Side-chain replacements in a minibinder against a nuclear transport factor 2 family protein

The target, a nuclear transport factor 2 family protein from the Bacteroidota/Chlorobiota group (possibly just one domain of it): MKYIAIAFLCFSFTAFSQDEDVMISDSAAVRAAIDQLFTGMRNGDSTLVADIFHPDIQMMSTFVDNEGNPRSQMGSAVKFKTAVGTPHKEVWDERISNVEIQIDGNLAQAWMNYSFYIDETFSHCGVNAIQLFKTIDGWKMVHLADTRRRANCN

The starting minibinder, 91 residues long: MDLDDLSDEELDALAEKVLAALAAGGEMEEGDDPFEVAVNFMKGQGELMTFAEFKFWYMTSFLDLDDLSEEELERVLRRAYEELKEAAEAR

Folding the sequences together gives this model.
């Protein structure tokens, strides 16, 4: 009876080790999807952006208006992708730092600081909060929210 | 004369479309002056938006202009921006 219990524990330990390796690979894949968004923006490549957007992606920005009131604005993933790929001479350069990623199975979330530059001129900063879902075609963004401000930038 | 260039009348009409899109995105209420809503958006947090910032914001949020070359789009957006900037500076 005690030997049967030991055998089940050994089997469970082996399965746990394989799950850990998958989580490490998933963390790198989630980071790659995040980096691909900003590479697409920087290069004006709408295909790079479209590849990591889930069809049902929602986009939202939050900010404090001129009167000090909290505001939110829903974005359009279609307009954003179109704009990235529409010819423009400016480089849209979002620089991220302090990237934190959490993963449970098919769900990931990421939190990071950003500073946005147009060419070499600072525009604004904030935080990106991104949710991702792992599809058969890889990790796709399903929600992208940000804050926007010009002061207290890190 | 470049016959492919936008006429002043065409440029003004397209710039008015840009201003209307900005006003709609600014959560207009009944009785609001669309131009004033767009001017207030331009002012941001007490600093006037640069043209480059205006262009990024318009293209990523409100772009509704088709069949323009990159140069034509730039001219349209610059016309709209200068109208808003002039109004913002006068207030």
């Amino acid at each position: 009876m005690k030997y049967i219990a030991i055998a089940f524990l050994c089997f469970s330990f082996t399965a746990f080790s394989q799950d850990e390796d998958v989580m490490i690979s998933d963390s790198a894949a989630v980071r790659a999807a995040i980096d691909q968004l900003f590479t697409g923006m920087r290069n004006g490549d709408s295909t790079l952006v479209a590849d990591i957007f889930h069809p049902d992606i929602q986009m939202m920005s939050t900010f404090v208006d001129n009167e000090g009131n909290p505001r939110s604005q829903m974005g359009s993933a279609v307009k954003f992708k179109t704009a990235v790929g529409t010819p423009h001479k400016e480089v849209w350069d979002e620089r991220i730092s302090n990237v934190e990623i959490q993963i449970d199975g098919n769900l990931a979330q990421a939190w990071m600081n950003y500073s946005f530059y147009i060419d070499e001129t600072f525009s604004h900063c904030g935080v990106n909060a991104i949710q991702l879902f792992k599809t058969i075609d890889g990790w796709k963004m399903v929600h992208l929210a940000d804050t926007r401000r010009r002061a207290n930038c890190n | 004369m470049d016959l492919d260039d936008l006429s002043d009348e065409e440029l003004d009409a397209l710039a008015e479309k840009v201003l209307a899109a900005l006003a709609a995105g600014g959560e207009m209420e009944e009785g609001d002056d669309p131009f004033e809503v767009a001017v207030n958006f331009m002012k941001g947090q007490g600093e006037l938006m640069t043209f480059a910032e205006f262009k990024f914001w318009y293209m990523t949020s409100f772009l509704d202009l088709d069949d323009l070359s990159e140069e034509e789009l730039e001219r349209v957006l610059r016309r709209a921006y200068e109208e808003l900037k002039e109004a913002a500076e006068a207030r």

The target site combines a hydrophobic patch (Met41, Phe80, Ala83, Trp92, Phe116, Ile118) with polar strand and loop residues, including Asn66, Ser123, Arg148, Arg150 and the stretch from Thr86 to Glu90. The binder lays helix 3 across the patch, while helix 2, the loop after it and helix 4 meet the surroundings.

All structures and binding outcomes here are computed, not measured. Each trial makes replacements in the reference, meaning the best binder so far, which is initially the starting design.

1. Relative to the reference, E53Q/F62D makes the predicted interaction much weaker. Glu53 in helix 3 forms a salt bridge with target Arg150; neutral Gln stays against target Ser123 but loses that pairing. Asp62 reaches target Met74 to Ser76, which Phe62 did not. The binder also shifts, and its Glu47 parts from Arg150, so the damage may extend beyond one charge.

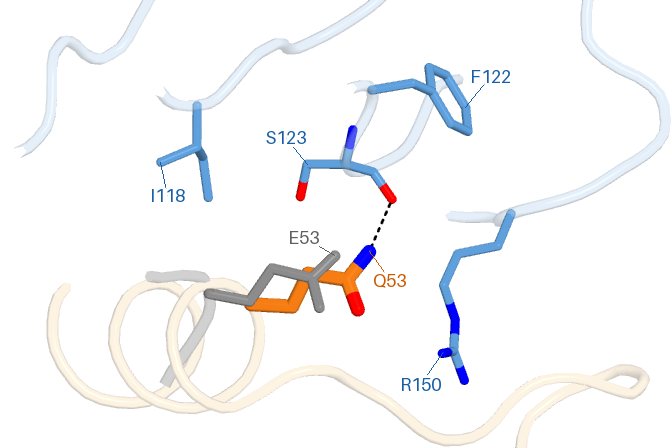
E53Q near target Ile118, Ser123 and Arg150, with the old side chain in gray, the new one in orange and target residues in blue. The close-ups each come from a single predicted structure, whose polar contacts are dashed; the description keeps to bonds found in a majority of the models.

2. E53K/F62V is predicted to destabilize binding. Lys53 hydrogen-bonds to the backbone of target Ser123, but puts a positive charge beside target Arg150, plausibly turning attraction into repulsion. Val62, like Phe62, only grazes the target. Binder Phe56 also loses its contact with target Met41.

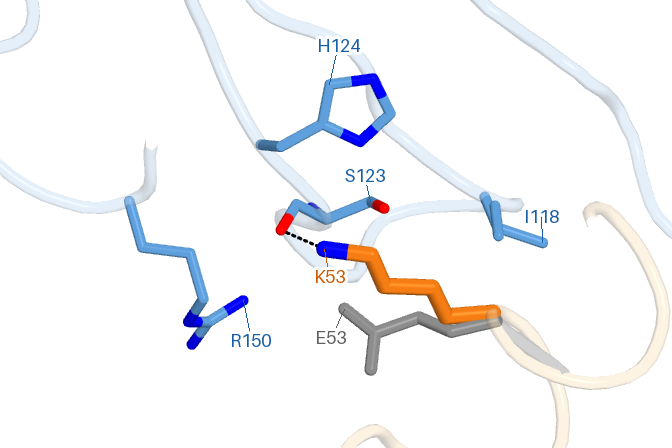
E53K beside target Ser123, His124 and Arg150.

3. The computed outcome of M59R/F62D/E70D is a large loss of binding. Met59 in helix 3 rests against target Thr86 and Trp92, whereas Arg keeps only Trp92. Glu70 in helix 4 lies along target Pro87 and His88 and hydrogen-bonds to the Lys89 backbone. Asp, one carbon shorter, holds none of these, suggesting that reach matters. Asp62 makes only glancing contact.

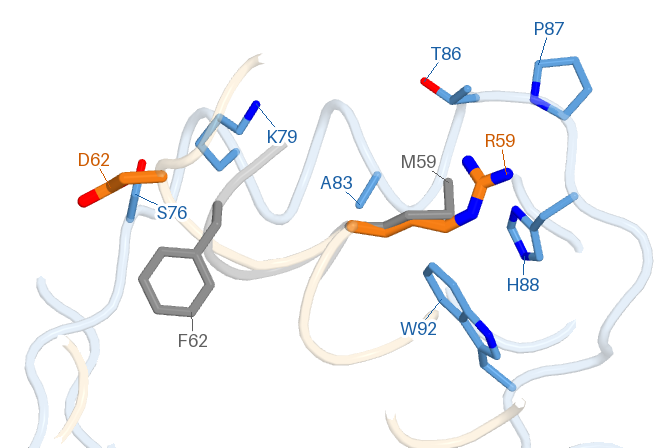
M59R and F62D with target Ser76, Lys79, Thr86 and Trp92.

4. F56K/M59G/F62A makes the predicted interaction far weaker than in the reference. No reliable bound arrangement emerges, so the new contacts cannot be read. Phe56 had sat among target Met41, Trp92 and Phe116. A charge in that greasy spot, together with the removal of the Met59 side chain, probably dismantles the hydrophobic center of the interface.

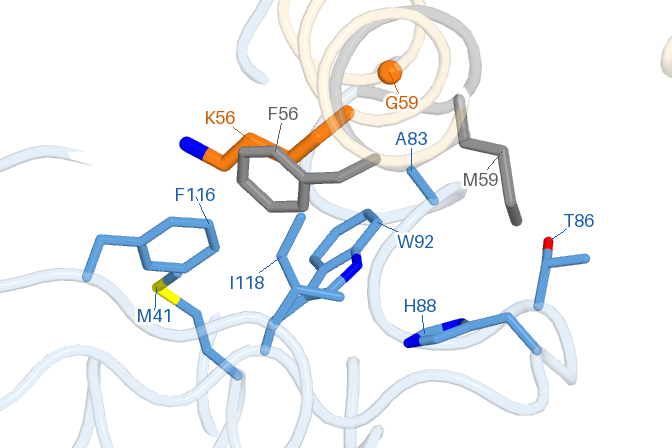
F56K and M59G by target Met41, Thr86, Trp92 and Phe116.

5. For M59S/L63D, the predicted verdict is destabilizing. Ser59 only brushes target Trp92 and no longer covers Thr86, as might be expected of a small polar side chain. In the loop after helix 3, Asp63 lies against target Lys79 but lacks the backbone hydrogen bond that Leu63 made to it. Binder Glu70 also comes away from target Pro87.

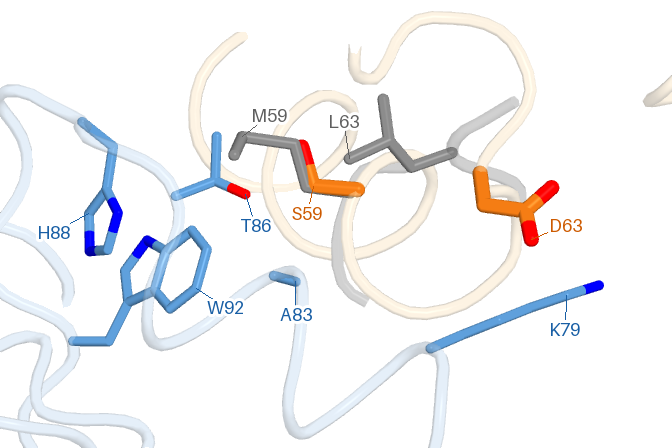
M59S and L63D near target Lys79, Thr86 and Trp92.

6. The outcome of E47Q/L48D/A52H is a predicted gain in binding. In the loop before helix 3, Gln47 trades a salt bridge with target Arg150 for a hydrogen bond and close packing, and its backbone bonds to target Asn66. Asp48 makes a backbone hydrogen bond to Arg150, where Leu had no lasting contact. His52 keeps the contact Ala had with target Ile118 and also hydrogen-bonds to Glu90. Binder Gln45 gains a hydrogen bond to target Arg148. This richer polar network probably explains the gain, though no single replacement can be credited. All three carry forward into the new reference.

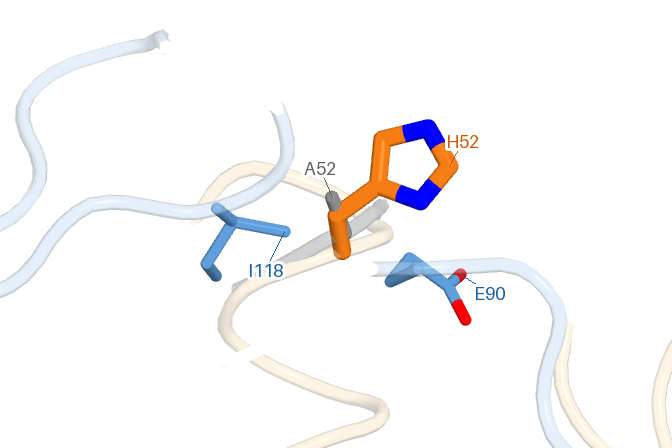
A52H next to target Glu90 and Ile118.

7. Against this reference, Q47E/M59E/E70D makes the modelled interaction much weaker. Restoring Glu47 does not restore its salt bridge, and the bonds from binder residues 45, 47 and 48 to target Arg148 and Arg150 disappear. Glu59 scarcely meets target Trp92, a poor partner for a carboxylate. Asp70 again fails to hold the target loop.

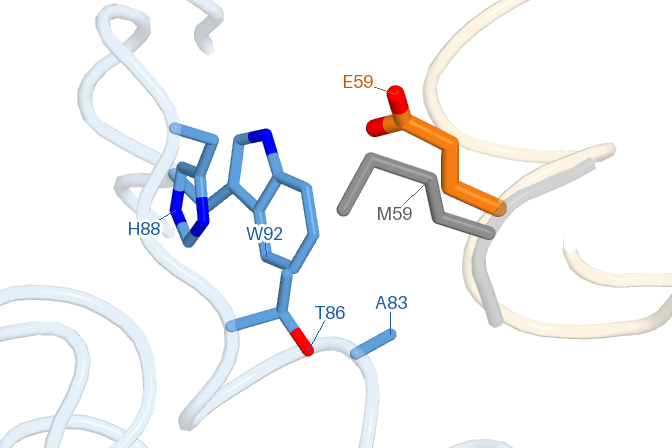
M59E facing target Ala83, Thr86 and Trp92.

8. K43E/A88I is predicted to stabilize binding. In helix 2, Lys43 only skims target Asn66, while Glu43 forms a backbone hydrogen bond to it. Since the bond uses the main chain, the side chain presumably helps indirectly, if at all. Position 88 in helix 4 stays clear of the target as Ala or Ile, so contacts cannot explain any contribution from it. Both replacements join the reference.

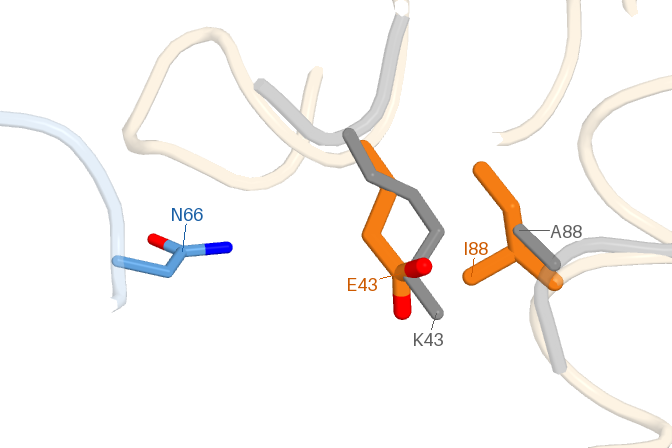
K43E and A88I, with target Asn66.

9. The computed result of D48P/E53A is a large loss of binding. Ala53 gives up the hydrogen bond to target Ser123, the salt bridge with Arg150 and most contact with Ile118. Pro48 loses the backbone bond to Arg150, perhaps by constraining the loop. The binder moves, and its Gln45 and Gln47 lose hydrogen bonds to the target arginines as well.

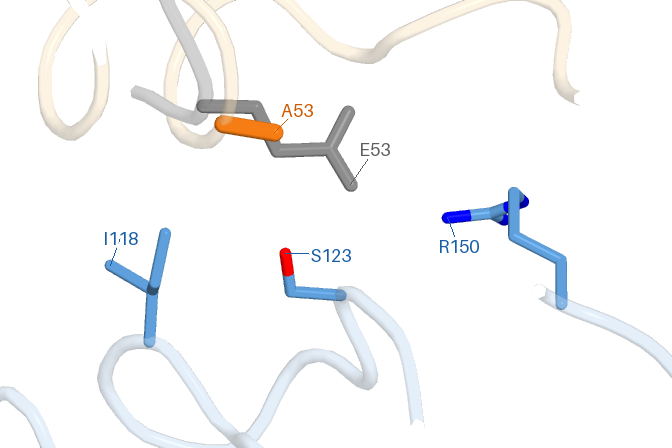
E53A near target Ile118, Ser123 and Arg150.

10. Compared with the reference, M49F/T60S/L73A makes the predicted interaction much weaker. Thr60 in helix 3 touches target Phe80 and Ala83; Ser, lacking the methyl group, keeps only Phe80. Phe49 is as marginal to target Arg150 as Met was, and Ala73 drops a faint contact with target Thr86. These small changes hardly explain so large a loss, and altered packing within the binder may contribute.

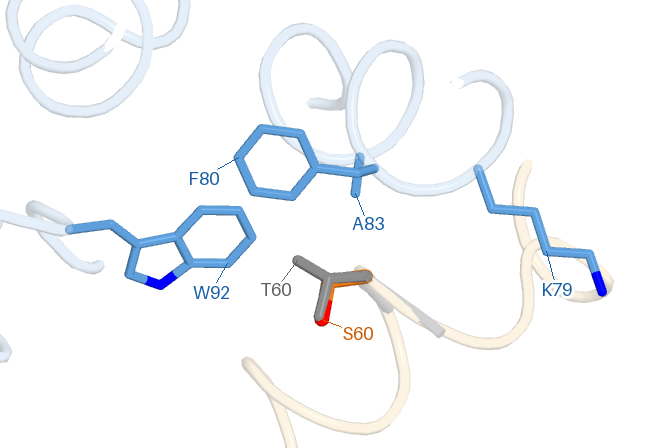
T60S by target Lys79, Phe80 and Ala83.

11. Q45F/F56S is predicted to be strongly destabilizing for binding. Phe45, in helix 2, lies against target Phe63 and Arg148 but loses the hydrogen bonding Gln had with Arg148. Ser56 retains target Trp92 while losing Met41 and Phe116, probably leaving the hydrophobic patch underfilled. Binder Gln47 also releases target Arg150.

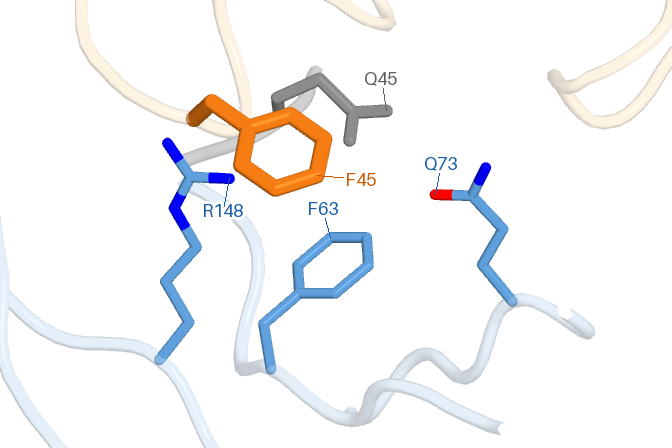
Q45F with target Phe63, Gln73 and Arg148.

12. The outcome of D48L/H52A is a predicted loss of binding. Both positions revert to their starting residues. Leu48 lacks the backbone bond to target Arg150, Ala52 keeps target Ile118 but not Glu90, and binder Glu43 lets go of target Asn66. This supports Asp48 and His52 as a pair without separating their contributions.

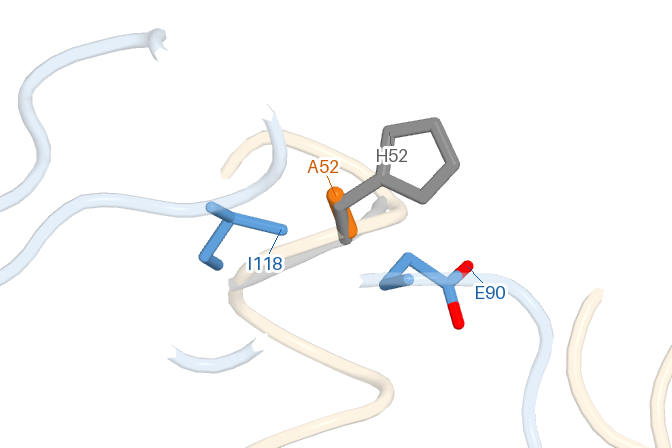
H52A beside target Glu90 and Ile118.

13. Relative to the reference, Q45Y/S61Q/L63D makes the computed interaction weaker. Tyr45 meets target Phe63 and hydrogen-bonds to Gln73 and Arg148. The backbone bond to target Lys79 passes from position 63 to Gln61. However, binder Gln47 and Asp48 both lose target Arg150, so the bulky ring may gain its contacts at the expense of the neighboring loop.

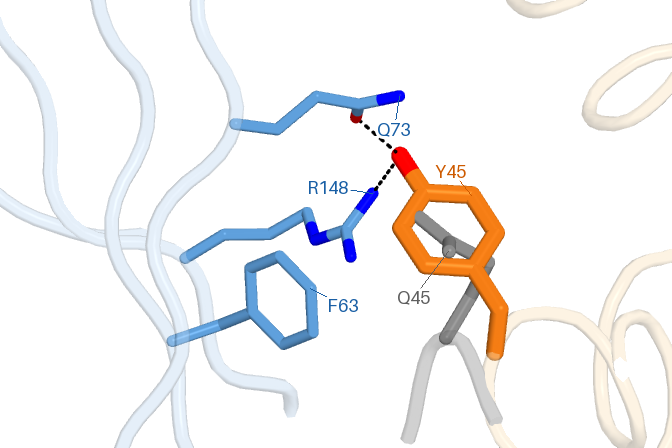
Q45Y among target Phe63, Gln73 and Arg148.

14. The predicted verdict on Q45S/D48Q/E70K is strongly destabilizing. Ser45 loses target Arg148, probably for lack of reach, and Gln48 loses the backbone bond to target Arg150. Lys70 is long enough to lie along target Pro87 and His88, but it no longer engages Lys89, whose positive charge it shares.

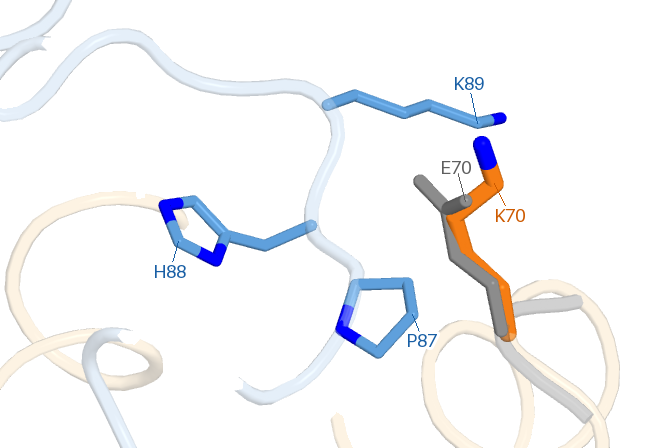
E70K along target Pro87, His88 and Lys89.

15. F51Q/K55L gives a large loss of predicted binding, with no dependable placement on the target. Lys55 in helix 3 had rested against target Glu90 and formed a salt bridge with it, which Leu cannot do. Phe51 had no persistent target contact, so any effect from replacing it may come through the binder's own fold.

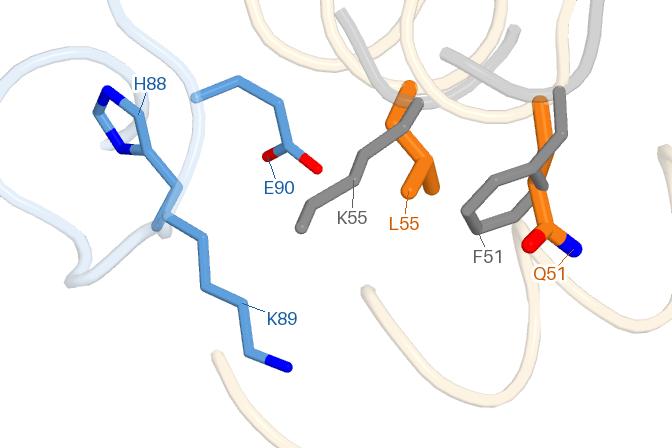
K55L and F51Q, with target His88, Lys89 and Glu90.

16. F41W/F56L/S61N makes the modelled interaction much weaker than in the reference. Leu56 keeps target Trp92 and Phe116 but misses Met41, suggesting that it fills the patch less well than Phe. Binder Trp41 makes no lasting contact, while Asn61 hydrogen-bonds to target Gln73 and Lys79. Those gains come with the loss of bonds from binder Gln45, Gln47 and Asp48 to the target arginines.

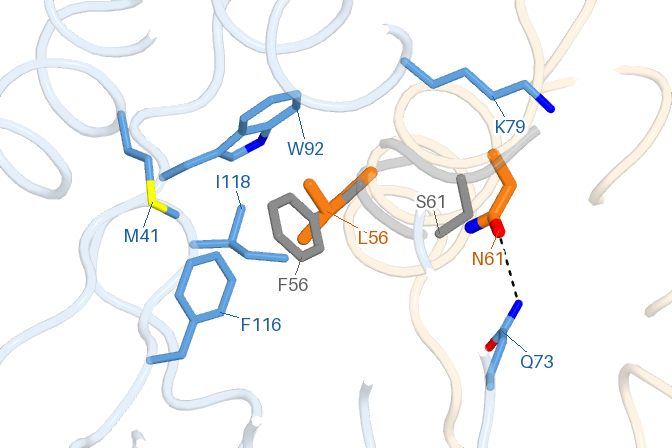
F56L and S61N near target Met41, Gln73, Lys79, Trp92 and Phe116.

17. M59T/L63Y is predicted to destabilize binding. Thr59 loses target Thr86 and only grazes Trp92, much as Ser and Glu did, which suggests that Met suits this spot by being both long and nonpolar. Tyr63 loses the backbone hydrogen bond to target Lys79 and adds nothing in return.

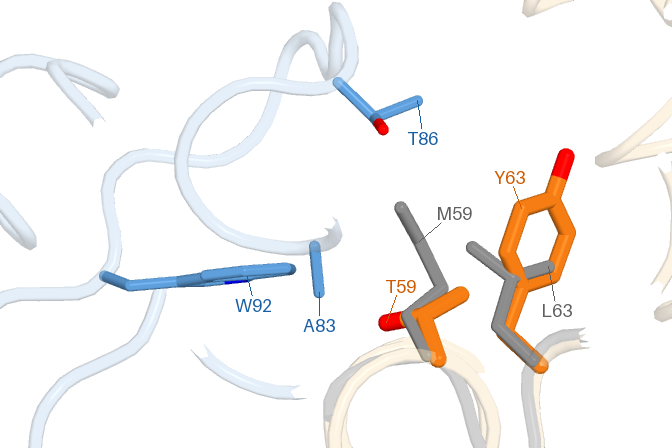
M59T and L63Y, with target Ala83, Thr86 and Trp92.

18. The computed outcome of F51V/E70N is a large loss of binding. Asn70, short like Asp, retains only a faint touch on target Pro87. Val51 stays off the target, as Phe did, yet binder Gln45, Gln47 and Asp48 lose hydrogen bonds to the target arginines. Phe51 may help support that loop, although this pair of replacements cannot prove it.

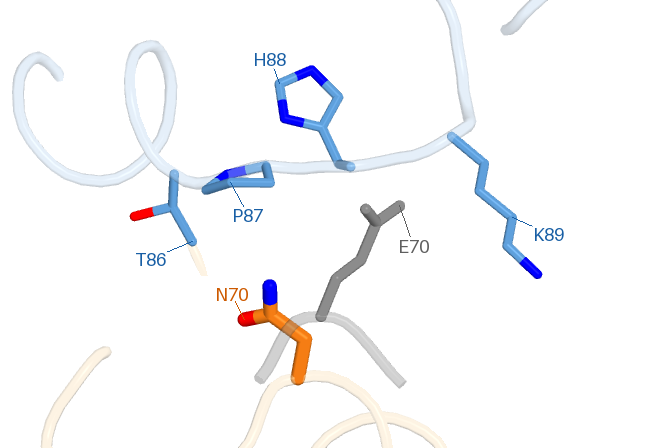
E70N by target Pro87, His88 and Lys89.

The best design overall comes from trial 8 and carries K43E/E47Q/L48D/A52H/A88I. It is predicted to bind better than the starting design, and its interface is modelled with confidence.

Its sequence: MDLDDLSDEELDALAEKVLAALAAGGEMEEGDDPFEVAVNFMEGQGQDMTFHEFKFWYMTSFLDLDDLSEEELERVLRRAYEELKEAIEAR

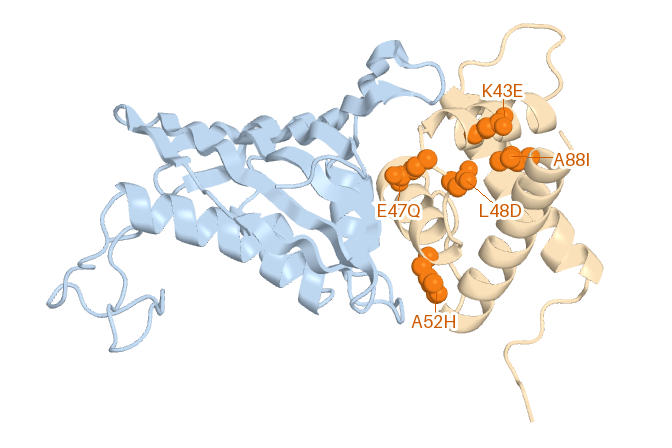
The whole final complex, with the target in pale blue, the binder in pale orange and the side chains that differ from the start as orange spheres.

So what does this target want? Every trial changes several residues, so the preferences at single positions are inferences. At the center, the predictions favor nonpolar bulk on helix 3: aromatic Phe56 against target Met41, Trp92 and Phe116, long Met59 over Thr86 and Trp92, and Thr60 against Phe80 and Ala83.

Around that center, they favor well-matched polar groups. Acidic Glu53 pairs with target Arg150 and bonds to Ser123, while basic Lys55 and hydrogen-bonding His52 address target Glu90. Gln45, Gln47 and Asp48 hold the target's Arg148 and Arg150, and the backbones of Glu43 and Leu63 bond to target Asn66 and Lys79, respectively. Glu70 supplies the length and acidity that seem to suit the target's Pro87 to Lys89 loop.

The predictions argue against smaller or charged residues on the hydrophobic patch, removing the charge at 53 or 55, and shortening or reversing the charge of Glu70. They also warrant caution with aromatic rings at 45 and with replacing Phe51, even though it has no steady hold on the target. New contacts elsewhere do not pay off in these models when the binder's grip on Arg150 is lost.